Minibinder design against a bacterial hotdog fold thioesterase

Target sequence: MVQTIGIEYTAIGDDYLTAIMPVDRRTKQPAGLLHGGASVALAETLGSVASYLCVDAQQYDCVGLEINASHLRAVREGTVRGTARPIKLGKRMHVWEIKISDDRQRLVCVSRLTVAVVPKNNHNT

Starting binder sequence: MSETMKQLIAIAERIEGEEEMKEAKKEAEKIRDGISEAEKARIRKEMDAYINGLTFRERFNVRYVVETAAQ

Backbone model:
């Protein structure tokens, strides 16, 4: 998914993760605008990866429970930039806010991702 | 710790921004092309043990480089 639609990470902070995604043939709907589903894919990717960075991945899995998105601005070309920031980092649940903006920093999509933090099964590998 | 893992950690430690992420990816891809599937599996395990005590940013940088090399 990430390679297929051209997601590239651009920044990593103390508790946030930023990536860009091209607005091109891979991410457009037939009418030539950035597909809302592509925006959701960027949001899910950012929040899911960010959740794994917050847990001991040897002991816990992060499972997406729910994502919502509001599509606020059409984009025809260029790139969009998404940043995931935490709303809540609980022991068993993370909630991320993902804001996606265009090249002029105008808001294109706002999304919330809920992630369940679940223990891995014990197994010898 | 394997020599391959030491190389990847050094690459990850140089990541300060977008340009360094691009260079780190290229360096990790060169390493990937020169290691066996057994070594790819080993560095994934070494990564999991290594990153547990690191910060959010450090975990990302190491994971980014190691996952690239283990593709």
């Amino acid at each position: 998914m990430v390679q297929t639609i051209g997601i590239e990470y651009t920044a990593i902070g103390d508790d946030y993760l930023t990536a860009i995604m091209p607005v091109d043939r891979r991410t457009k709907q037939p009418a030539g605008l950035l597909h809302g589903g592509a925006s959701v894919a960027l949001a899910e990717t950012l929040g899911s990866v960010a959740s794994y960075l917050c847990v001991d991945a040897q002991q816990y899995d992060c499972v997406g429970l729910e994502i919502n998105a509001s599509h606020l601005r059409a984009v025809r070309e260029g790139t969009v930039r998404g940043t995931a920031r935490p709303i809540k980092l609980g022991k068993r649940m993370h909630v991320w806010e993902i804001k996606i903006s265009d090249d002029r920093q105008r808001l294109v999509c706002v999304s919330r991702l809920t992630v369940a933090v679940v223990p891995k099964n014990n197994h010898n590998t | 710790m394997s020599e391959t893992m030491k190389q990847l950690i050094a690459i990850a430690e140089r990541i300060e921004g977008e340009e360094e992420m691009k260079e780190a990816k290229k360096e990790a891809e060169k390493i990937r092309d020169g290691i066996s599937e057994a070594e790819k599996a080993r560095i994934r395990k070494e990564m999991d043990a290594y990153i547990n005590g690191l910060t959010f940013r450090e975990r990302f940088n190491v994971r980014y480089v190691v996952e690239t090399a283990a593709q």

All structures and binding outcomes described here come from computational prediction, and none is measured.

Design 1. Introduce F60->I into the starting binder and what you get is a large decline in predicted binding. In the incumbent (the best design so far), F60 on the binder's helix 4 rests against target Y9, I12, L17 and L53. With isoleucine, no reliable bound arrangement emerges. The smaller, branched side chain probably cannot cover this hydrophobic patch as the ring does.

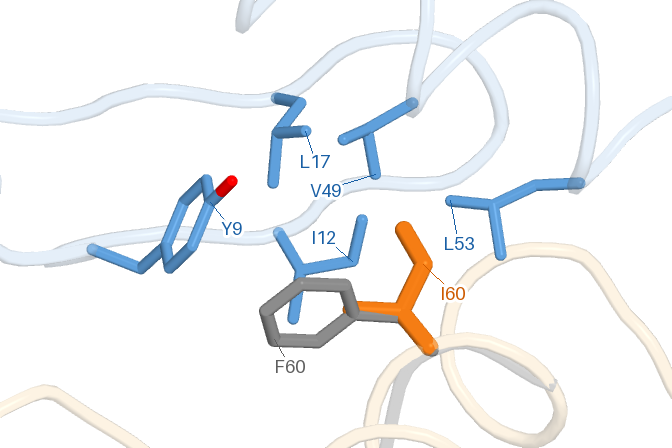
F60->I laid onto the earlier design's pose near target Y9, I12, L17, V49 and L53, with the old side chain gray, the new one orange and target residues blue. Dashes in these pictures mark polar contacts in a single prediction; the text counts only contacts that most of the models share.

Design 2. Change: G17->H. Predicted effect on the binder's hold on the target: looser. Neither residue at this binder loop position makes lasting contact with the target. Elsewhere, binder K25 gains a salt bridge to target E8, and binder M21 leaves target A11. These shifts do not clearly explain the loss, though the loop may need glycine's backbone freedom.

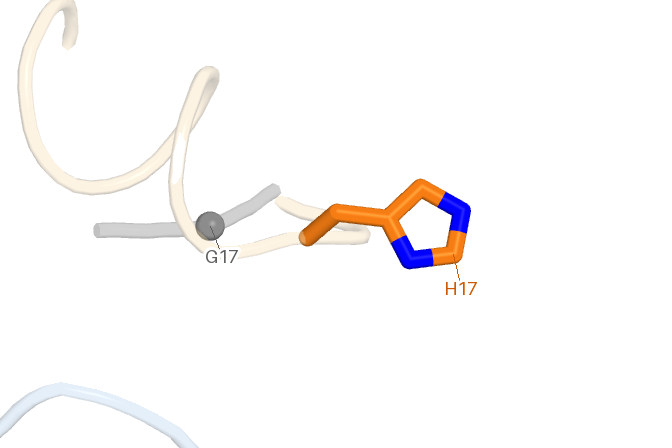
G17->H, with no target residue near enough to draw.

Design 3. After F56->Y, the binder shows a large loss in predicted affinity relative to the incumbent. F56, on helix 4, sits in a pocket formed by target I12, D14, D15, Y16, A50, L53, C54 and W96. The tyrosine variant cannot be placed with confidence. Tyrosine adds only a hydroxyl, which suggests that the pocket lacks room or a hydrogen-bond partner for it.

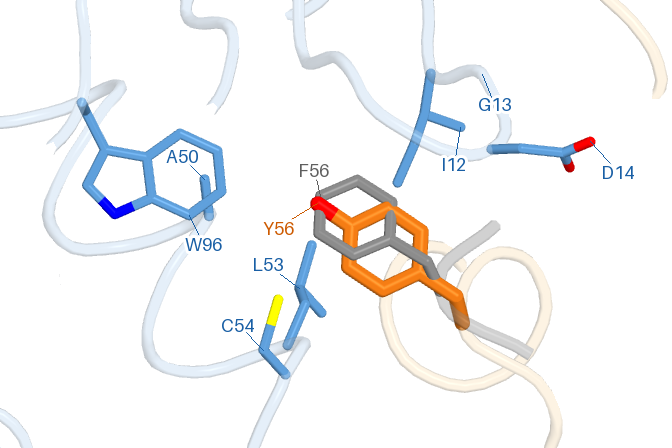
F56->Y among target I12, G13, D14, A50, L53, C54 and W96.

Design 4. Predicted affinity for the target after N61->Y: improved. N61, on helix 4, only grazes target I12, whereas tyrosine lies against it, plausibly shielding more of that hydrophobic side chain from water. Binder F60 also reaches target V49, while binder M21 loses target Y9 and A11. This design becomes the incumbent.

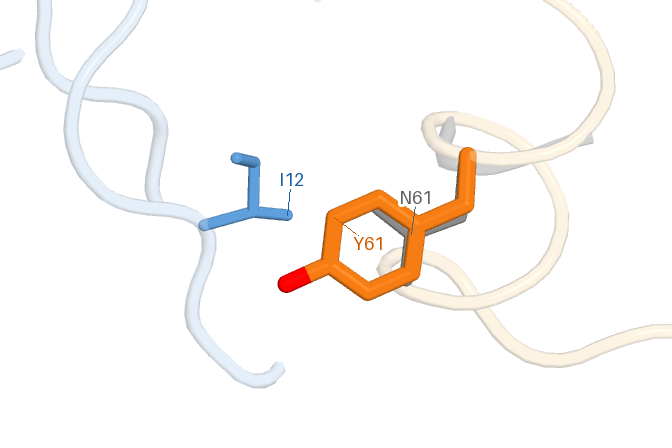
N61->Y beside target I12.

Design 5. Introduce E18->L/F56->V and modelled binding falls steeply. In the incumbent, E18 on helix 2 leans on target T10 and F56 fills its pocket. The variant has no dependable pose. Valine is probably too short to stand in for the ring, but its effect cannot be separated from that of L18.

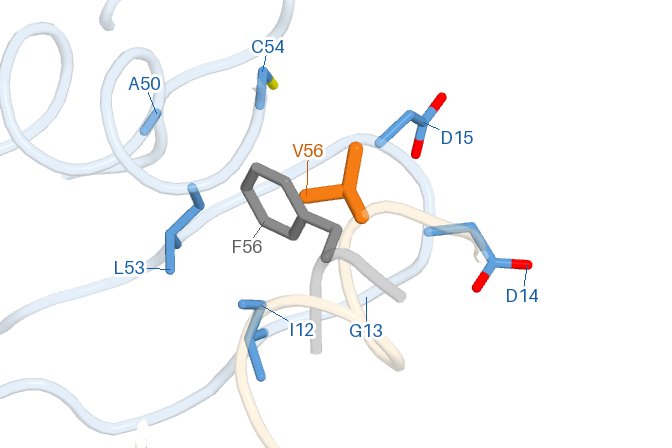
F56->V among target I12, G13, D14, D15, A50, L53 and C54.

Design 6. Change: D48->N/F56->L/R59->T/F60->E. Predicted effect on the binder's hold: much looser, with no credible complex. D48, on helix 3, only brushes the target, but the other positions are central. Both phenylalanine rings go, and a charge is introduced where F60 meets hydrophobic residues. Threonine also lacks the reach of R59, on helix 4, which hydrogen-bonds to the backbone of target L53 and V55. Any of these could contribute.

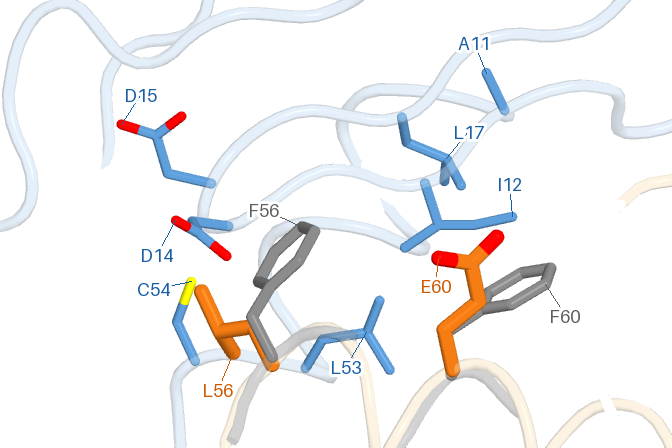
F56->L/F60->E laid onto the earlier design's pose near target A11, I12, D14, D15, L17, L53 and C54.

Design 7. After I51->L/R63->W, the binder shows a large gain in predicted affinity over the incumbent. R63, on helix 4, only skims target L53 and A57, while tryptophan settles against target Y9, V49, Y52 and L53. On helix 3, L51 meets target Y52, where I51 had no stable contact. Binder D48 also gains a hydrogen bond to Y52, binder A49 reaches target Q58, and binder M21 trades target I12 for Y9, although F60 loses target V49. Burying more aromatic and aliphatic surface likely drives the gain, but neither change is tested alone. Both carry forward in the new incumbent.

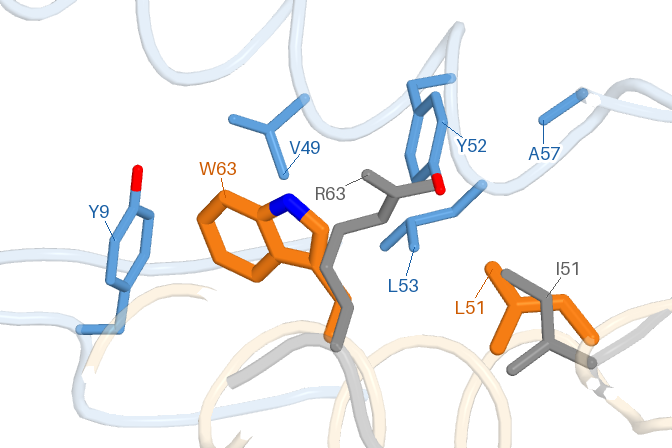
I51->L/R63->W with target Y9, V49, Y52, L53 and A57.

Design 8. Predicted affinity after F56->S: reduced. Serine leaves the pocket largely empty and only grazes target I12. Binder Y61 loses I12 as well, while the bridge from binder K25 to target E8 appears. The complex still forms, unlike with the earlier changes at 56. Perhaps L51 and W63 now help hold it together, or an empty pocket costs less than a poorly fitting occupant.

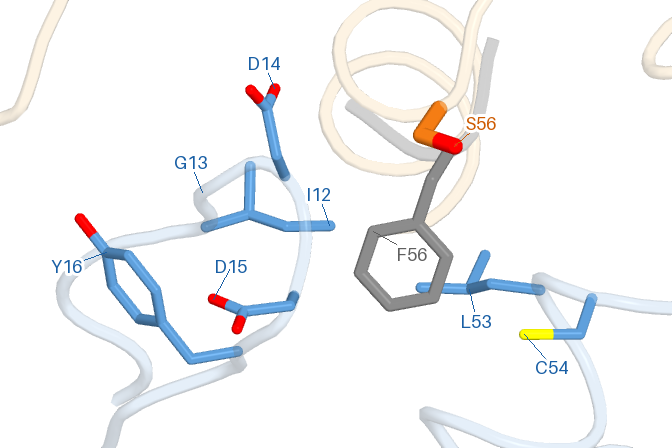
F56->S among target I12, G13, D14, D15, Y16, L53 and C54.

Design 9. Introduce I9->V/E13->K/E29->K/R57->K and the prediction is an improvement in binding. Binder positions 9 and 13 on helix 1, and 29 on helix 2, make no steady target contact before or after. On helix 4, K57 keeps R57's contact with target I12 and G13 but gives up its hydrogen bond to the I12 backbone and its salt bridge to target D14. Binder K25 pairs with target E8, and binder N52 leaves target D56. The contacts do not readily explain the gain, though the added positive charge may suit the acidic residues on this face of the target. The whole set carries forward in the new incumbent.

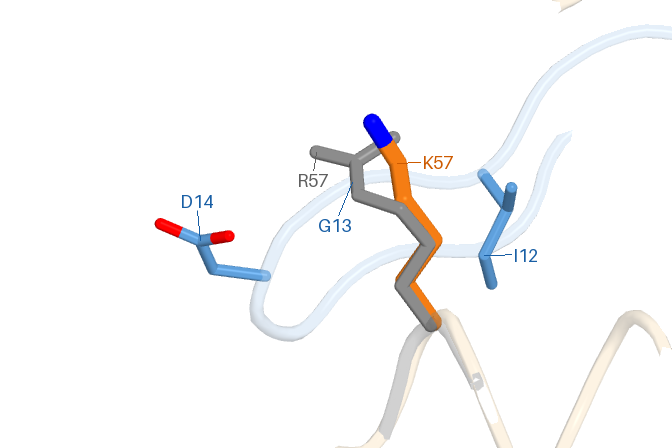
R57->K beside target I12, G13 and D14.

Design 10. Change: R59->E/Y61->F. Predicted effect on the binder's hold: far looser. E59 still touches target L53 but loses the hydrogen bonds to the L53 and V55 backbone, as expected when a donor is replaced by an acceptor facing carbonyl oxygens. F61 does not keep tyrosine's contact with target I12. Binder D48 loses its hydrogen bond to target Y52, and new contacts, including a salt bridge from binder E18 to target R81, do not compensate. The charge reversal is a likely cause, though it is not isolated.

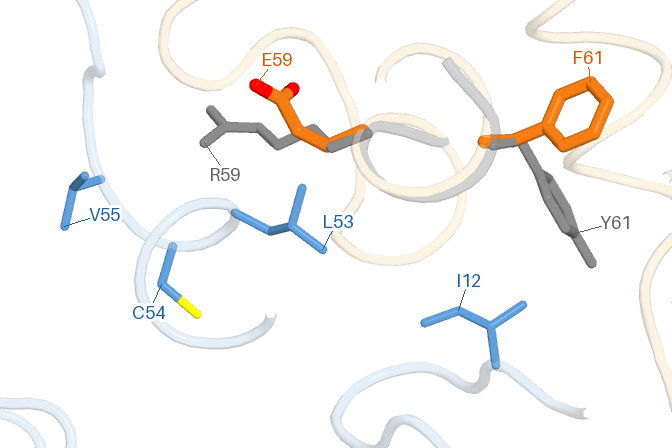
R59->E/Y61->F near target I12, L53, C54 and V55.

Design 11. After K57->N/F60->M, the binder shows a large loss in computed affinity relative to the incumbent. N57 still meets target I12 and G13, and M60 still meets target Y9, I12, L17 and L53, so the contacts do not explain the drop. Flexible methionine may fill the patch less well than a flat ring, and asparagine removes a positive charge near target D14.

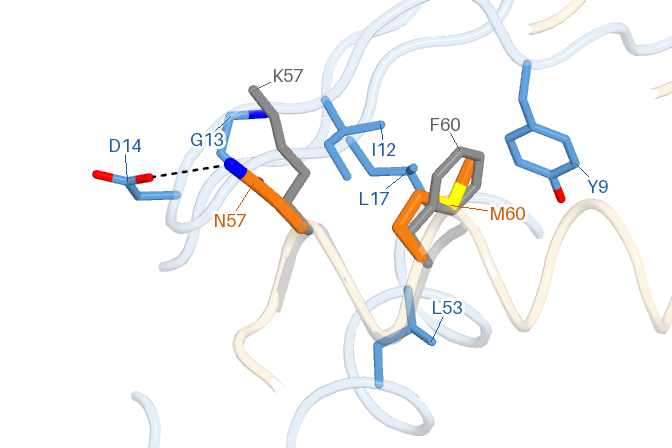
K57->N/F60->M with target Y9, I12, G13, D14, L17 and L53.

Design 12. Predicted affinity after E18->L/M47->F: greatly reduced. L18 keeps the contact with target T10. On helix 3, M47 only brushes target Y52, whereas F47 presses against both Y52 and L53. However, binder L51 loses Y52, binder R59 loses its hydrogen bond to target V55, and binder D48 loses the incumbent's salt bridge to target K120. The added ring may crowd an area that is already well filled, although L18 could share responsibility.

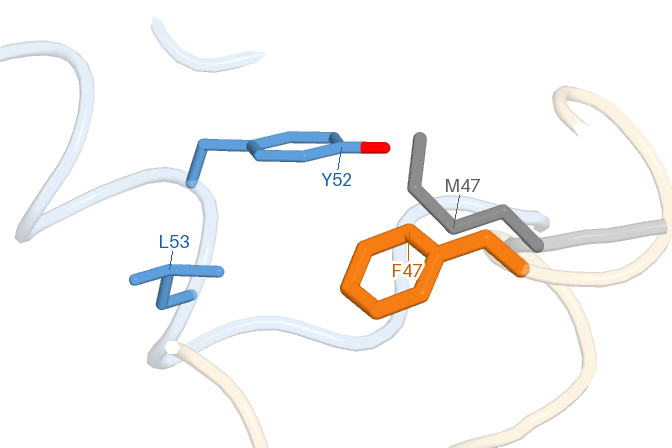
M47->F beside target Y52 and L53.

Design 13. Introduce M21->L/R32->F/A49->L/Y61->E and what you get is a decline in predicted binding. On helix 2, L21 touches target T10 where M21 touched Y9, and F32 loses R32's faint contact with target Q3. L49 keeps alanine's contact with target Q58. E61 no longer covers target I12, a plausible cost of replacing a ring with a charge. The salt bridges to target E8 and K120 also vanish, so the loss may have several sources.

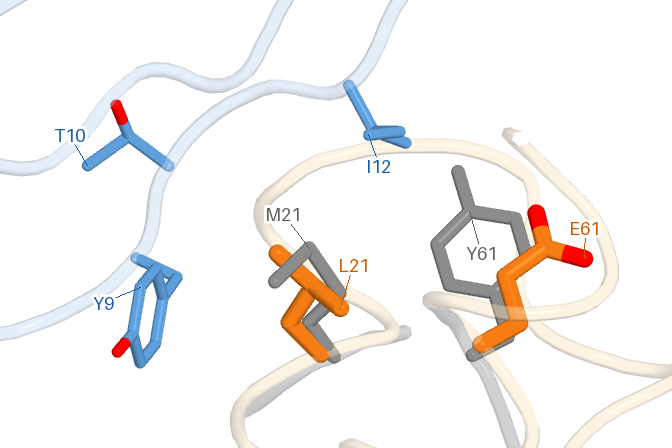
M21->L/Y61->E near target Y9, T10 and I12.

Design 14. Change: M21->R/D48->E/F56->Y/R59->Q. Predicted effect on the binder's hold: much looser, and no trustworthy pose is found. The changes affect M21's contact with target Y9, D48's links to target Y52 and K120, the F56 pocket and R59's backbone hydrogen bonds. F56->Y alone had the same result in design 3, so it may be sufficient here, and little can be learned about the rest.

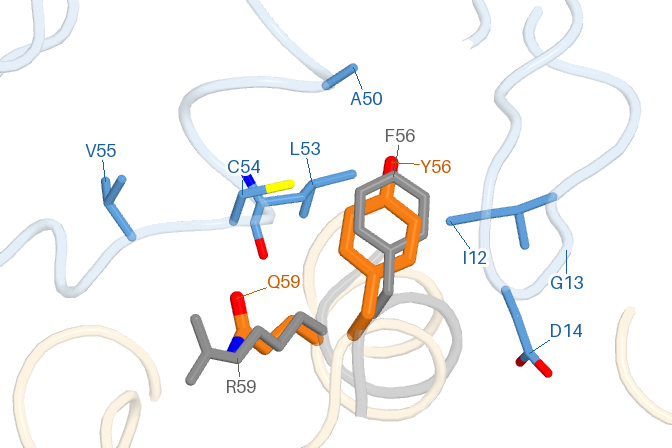
F56->Y/R59->Q with target I12, G13, D14, A50, L53, C54 and V55.

Design 15. After F56->Y/R59->V/Y61->T/Y64->W, predicted affinity falls far below the incumbent's, and the binder has no settled position on the target. All of these lie on helix 4. Besides the extra hydroxyl at 56, valine cannot supply R59's side-chain hydrogen bonds, threonine offers target I12 less surface than Y61, and tryptophan enlarges the ring that rests on target Y9. Their separate effects are unknown.

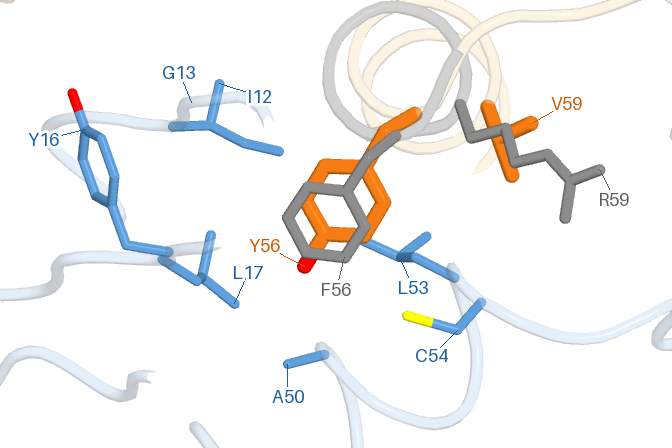
F56->Y/R59->V with target I12, G13, Y16, L17, A50, L53 and C54.

Design 16. Predicted affinity after M47->R/N52->S/R59->G/F60->I: greatly reduced, with no convincing bound structure. In the incumbent, M47 is at the edge of target Y52, and N52, in a binder loop, hydrogen-bonds to target Q58. Glycine removes R59's side chain and may weaken helix 4. F60->I, which disrupted the modelled complex by itself in design 1, could account for the result without the others.

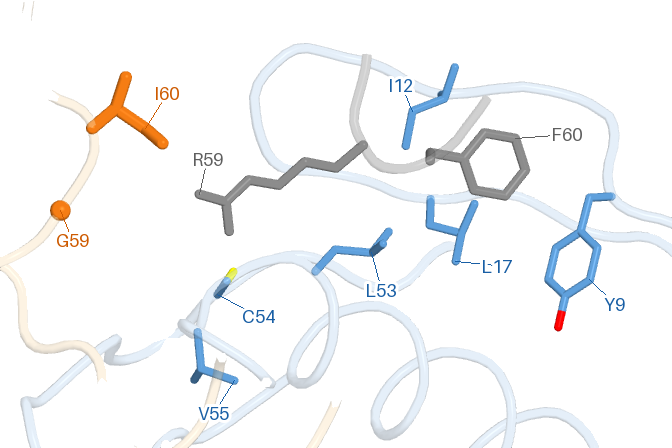
R59->G/F60->I laid onto the earlier design's pose near target Y9, I12, L17, L53, C54 and V55.

Design 17. Introduce E18->R/A49->L and computed binding declines sharply. R18 loses the contact with target T10, and L49 loses the one with target Q58. Binder D48 parts from target Y52 and K120 and ends up near the like-charged target D56, while binder L51 also leaves Y52. Binder I15 and K25 gain contacts with target I12 and Y9, respectively, suggesting that the binder has shifted at the expense of helix 3. L49 kept its contact in design 13, so its bulk alone is an incomplete explanation.

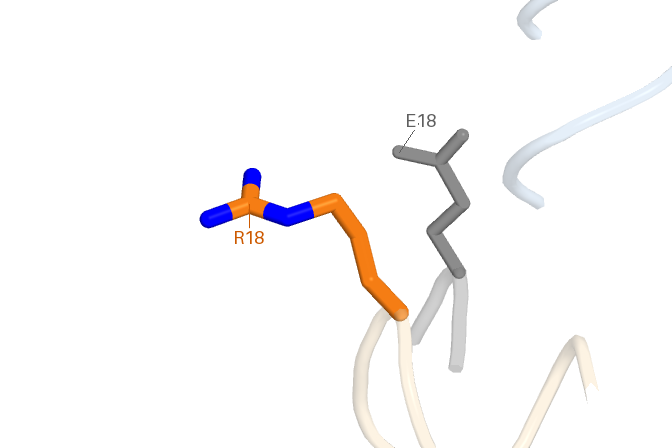
E18->R with the old binder laid onto the new pose and no target residue near enough to draw.

Design 18. Change: D48->L. Predicted effect on the binder's hold: looser. Aspartate hydrogen-bonds to target Y52, touches A57 and forms a salt bridge with K120. Leucine can make neither polar link and rests against target Q58 instead. Binder A49 and L51 lose their contacts, and helix 2 rearranges its own, with M21 reaching target I12 and E18 trading target T10 for R81. This single change suggests that the carboxylate helps position helix 3.

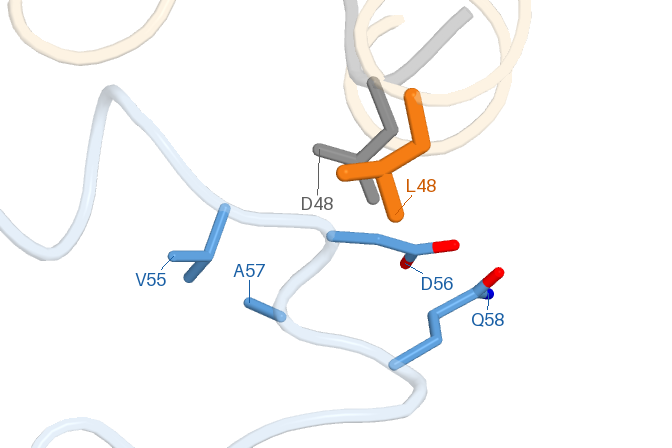
D48->L with the old binder laid onto the new pose, near target V55, D56, A57 and Q58.

Design 19. After F60->W/W63->Y, the binder shows a large loss in predicted affinity relative to the incumbent. W60 touches the same target residues as F60, while Y63 keeps target V49 and Y52 but loses Y9 and L53. On helix 2, binder E18, M21 and K25 all change partners. Moving the larger ring from 63 to 60 may underfill one site and overfill the other, so aromatic character alone appears insufficient.

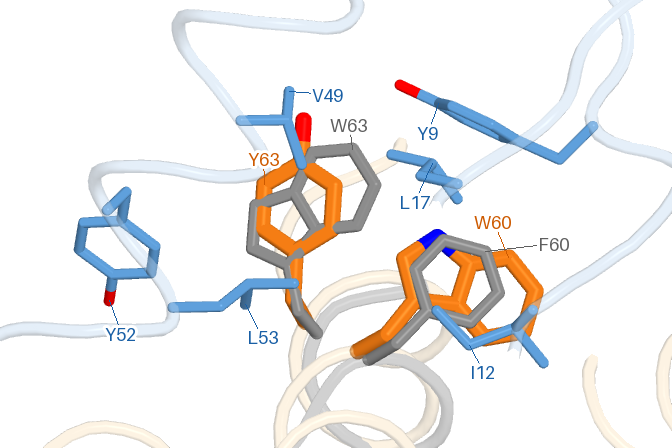
F60->W/W63->Y with target Y9, I12, L17, V49, Y52 and L53.

The best design overall is design 9, which carries I9->V/E13->K/E29->K/I51->L/R57->K/N61->Y/R63->W. Its interface is modelled with confidence, and it is predicted to bind far better than the starting binder.

Final binder sequence: MSETMKQLVAIAKRIEGEEEMKEAKKEAKKIRDGISEAEKARIRKEMDAYLNGLTFKERFYVWYVVETAAQ

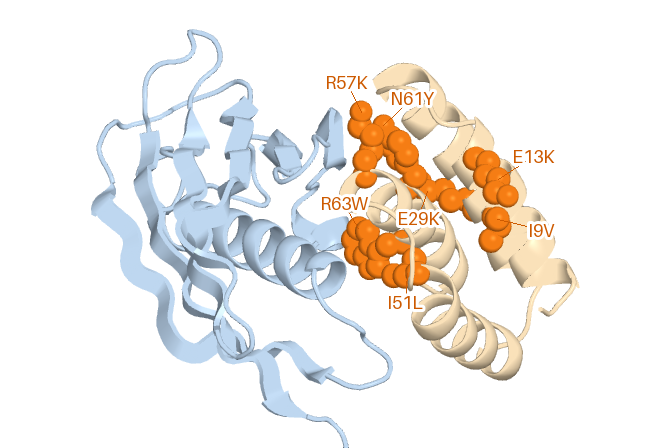
The whole final complex, with the target pale blue, the binder pale orange and side chains that differ from the start shown as orange spheres.

The predictions favor a binder whose helix 4 lays well-fitted aromatic rings across the target's strand residues Y9, I12 and L17 and its helical stretch from V49 to C54. That means phenylalanine at 56 for the pocket bounded by target I12, D14 to Y16, A50, L53 and C54, and phenylalanine at 60 for the adjoining patch. Tyrosine at 61 covers target I12, and tryptophan at 63, introduced with leucine at 51, covers the area around target Y52. Binder Y64 rests on target Y9, though it is never varied alone.

Around this core, the predictions favor specific polar partners: arginine at 59 for the backbone of target L53 and V55, and aspartate at 48 for target Y52 and K120. Lysine serves at 57 without a salt bridge to target D14. The bridge from binder K25 to target E8 is present in the best design but also appears in designs that fare worse.

The models argue against replacing F56 or F60, even with close relatives, and against a hydrophobic residue at 48 or histidine in place of G17. With less certainty, because the changes come in combination, they also disfavor losing R59, Y61 or E18, or adding bulk at 47 or 49. An extra contact is worth little if it displaces those already in place.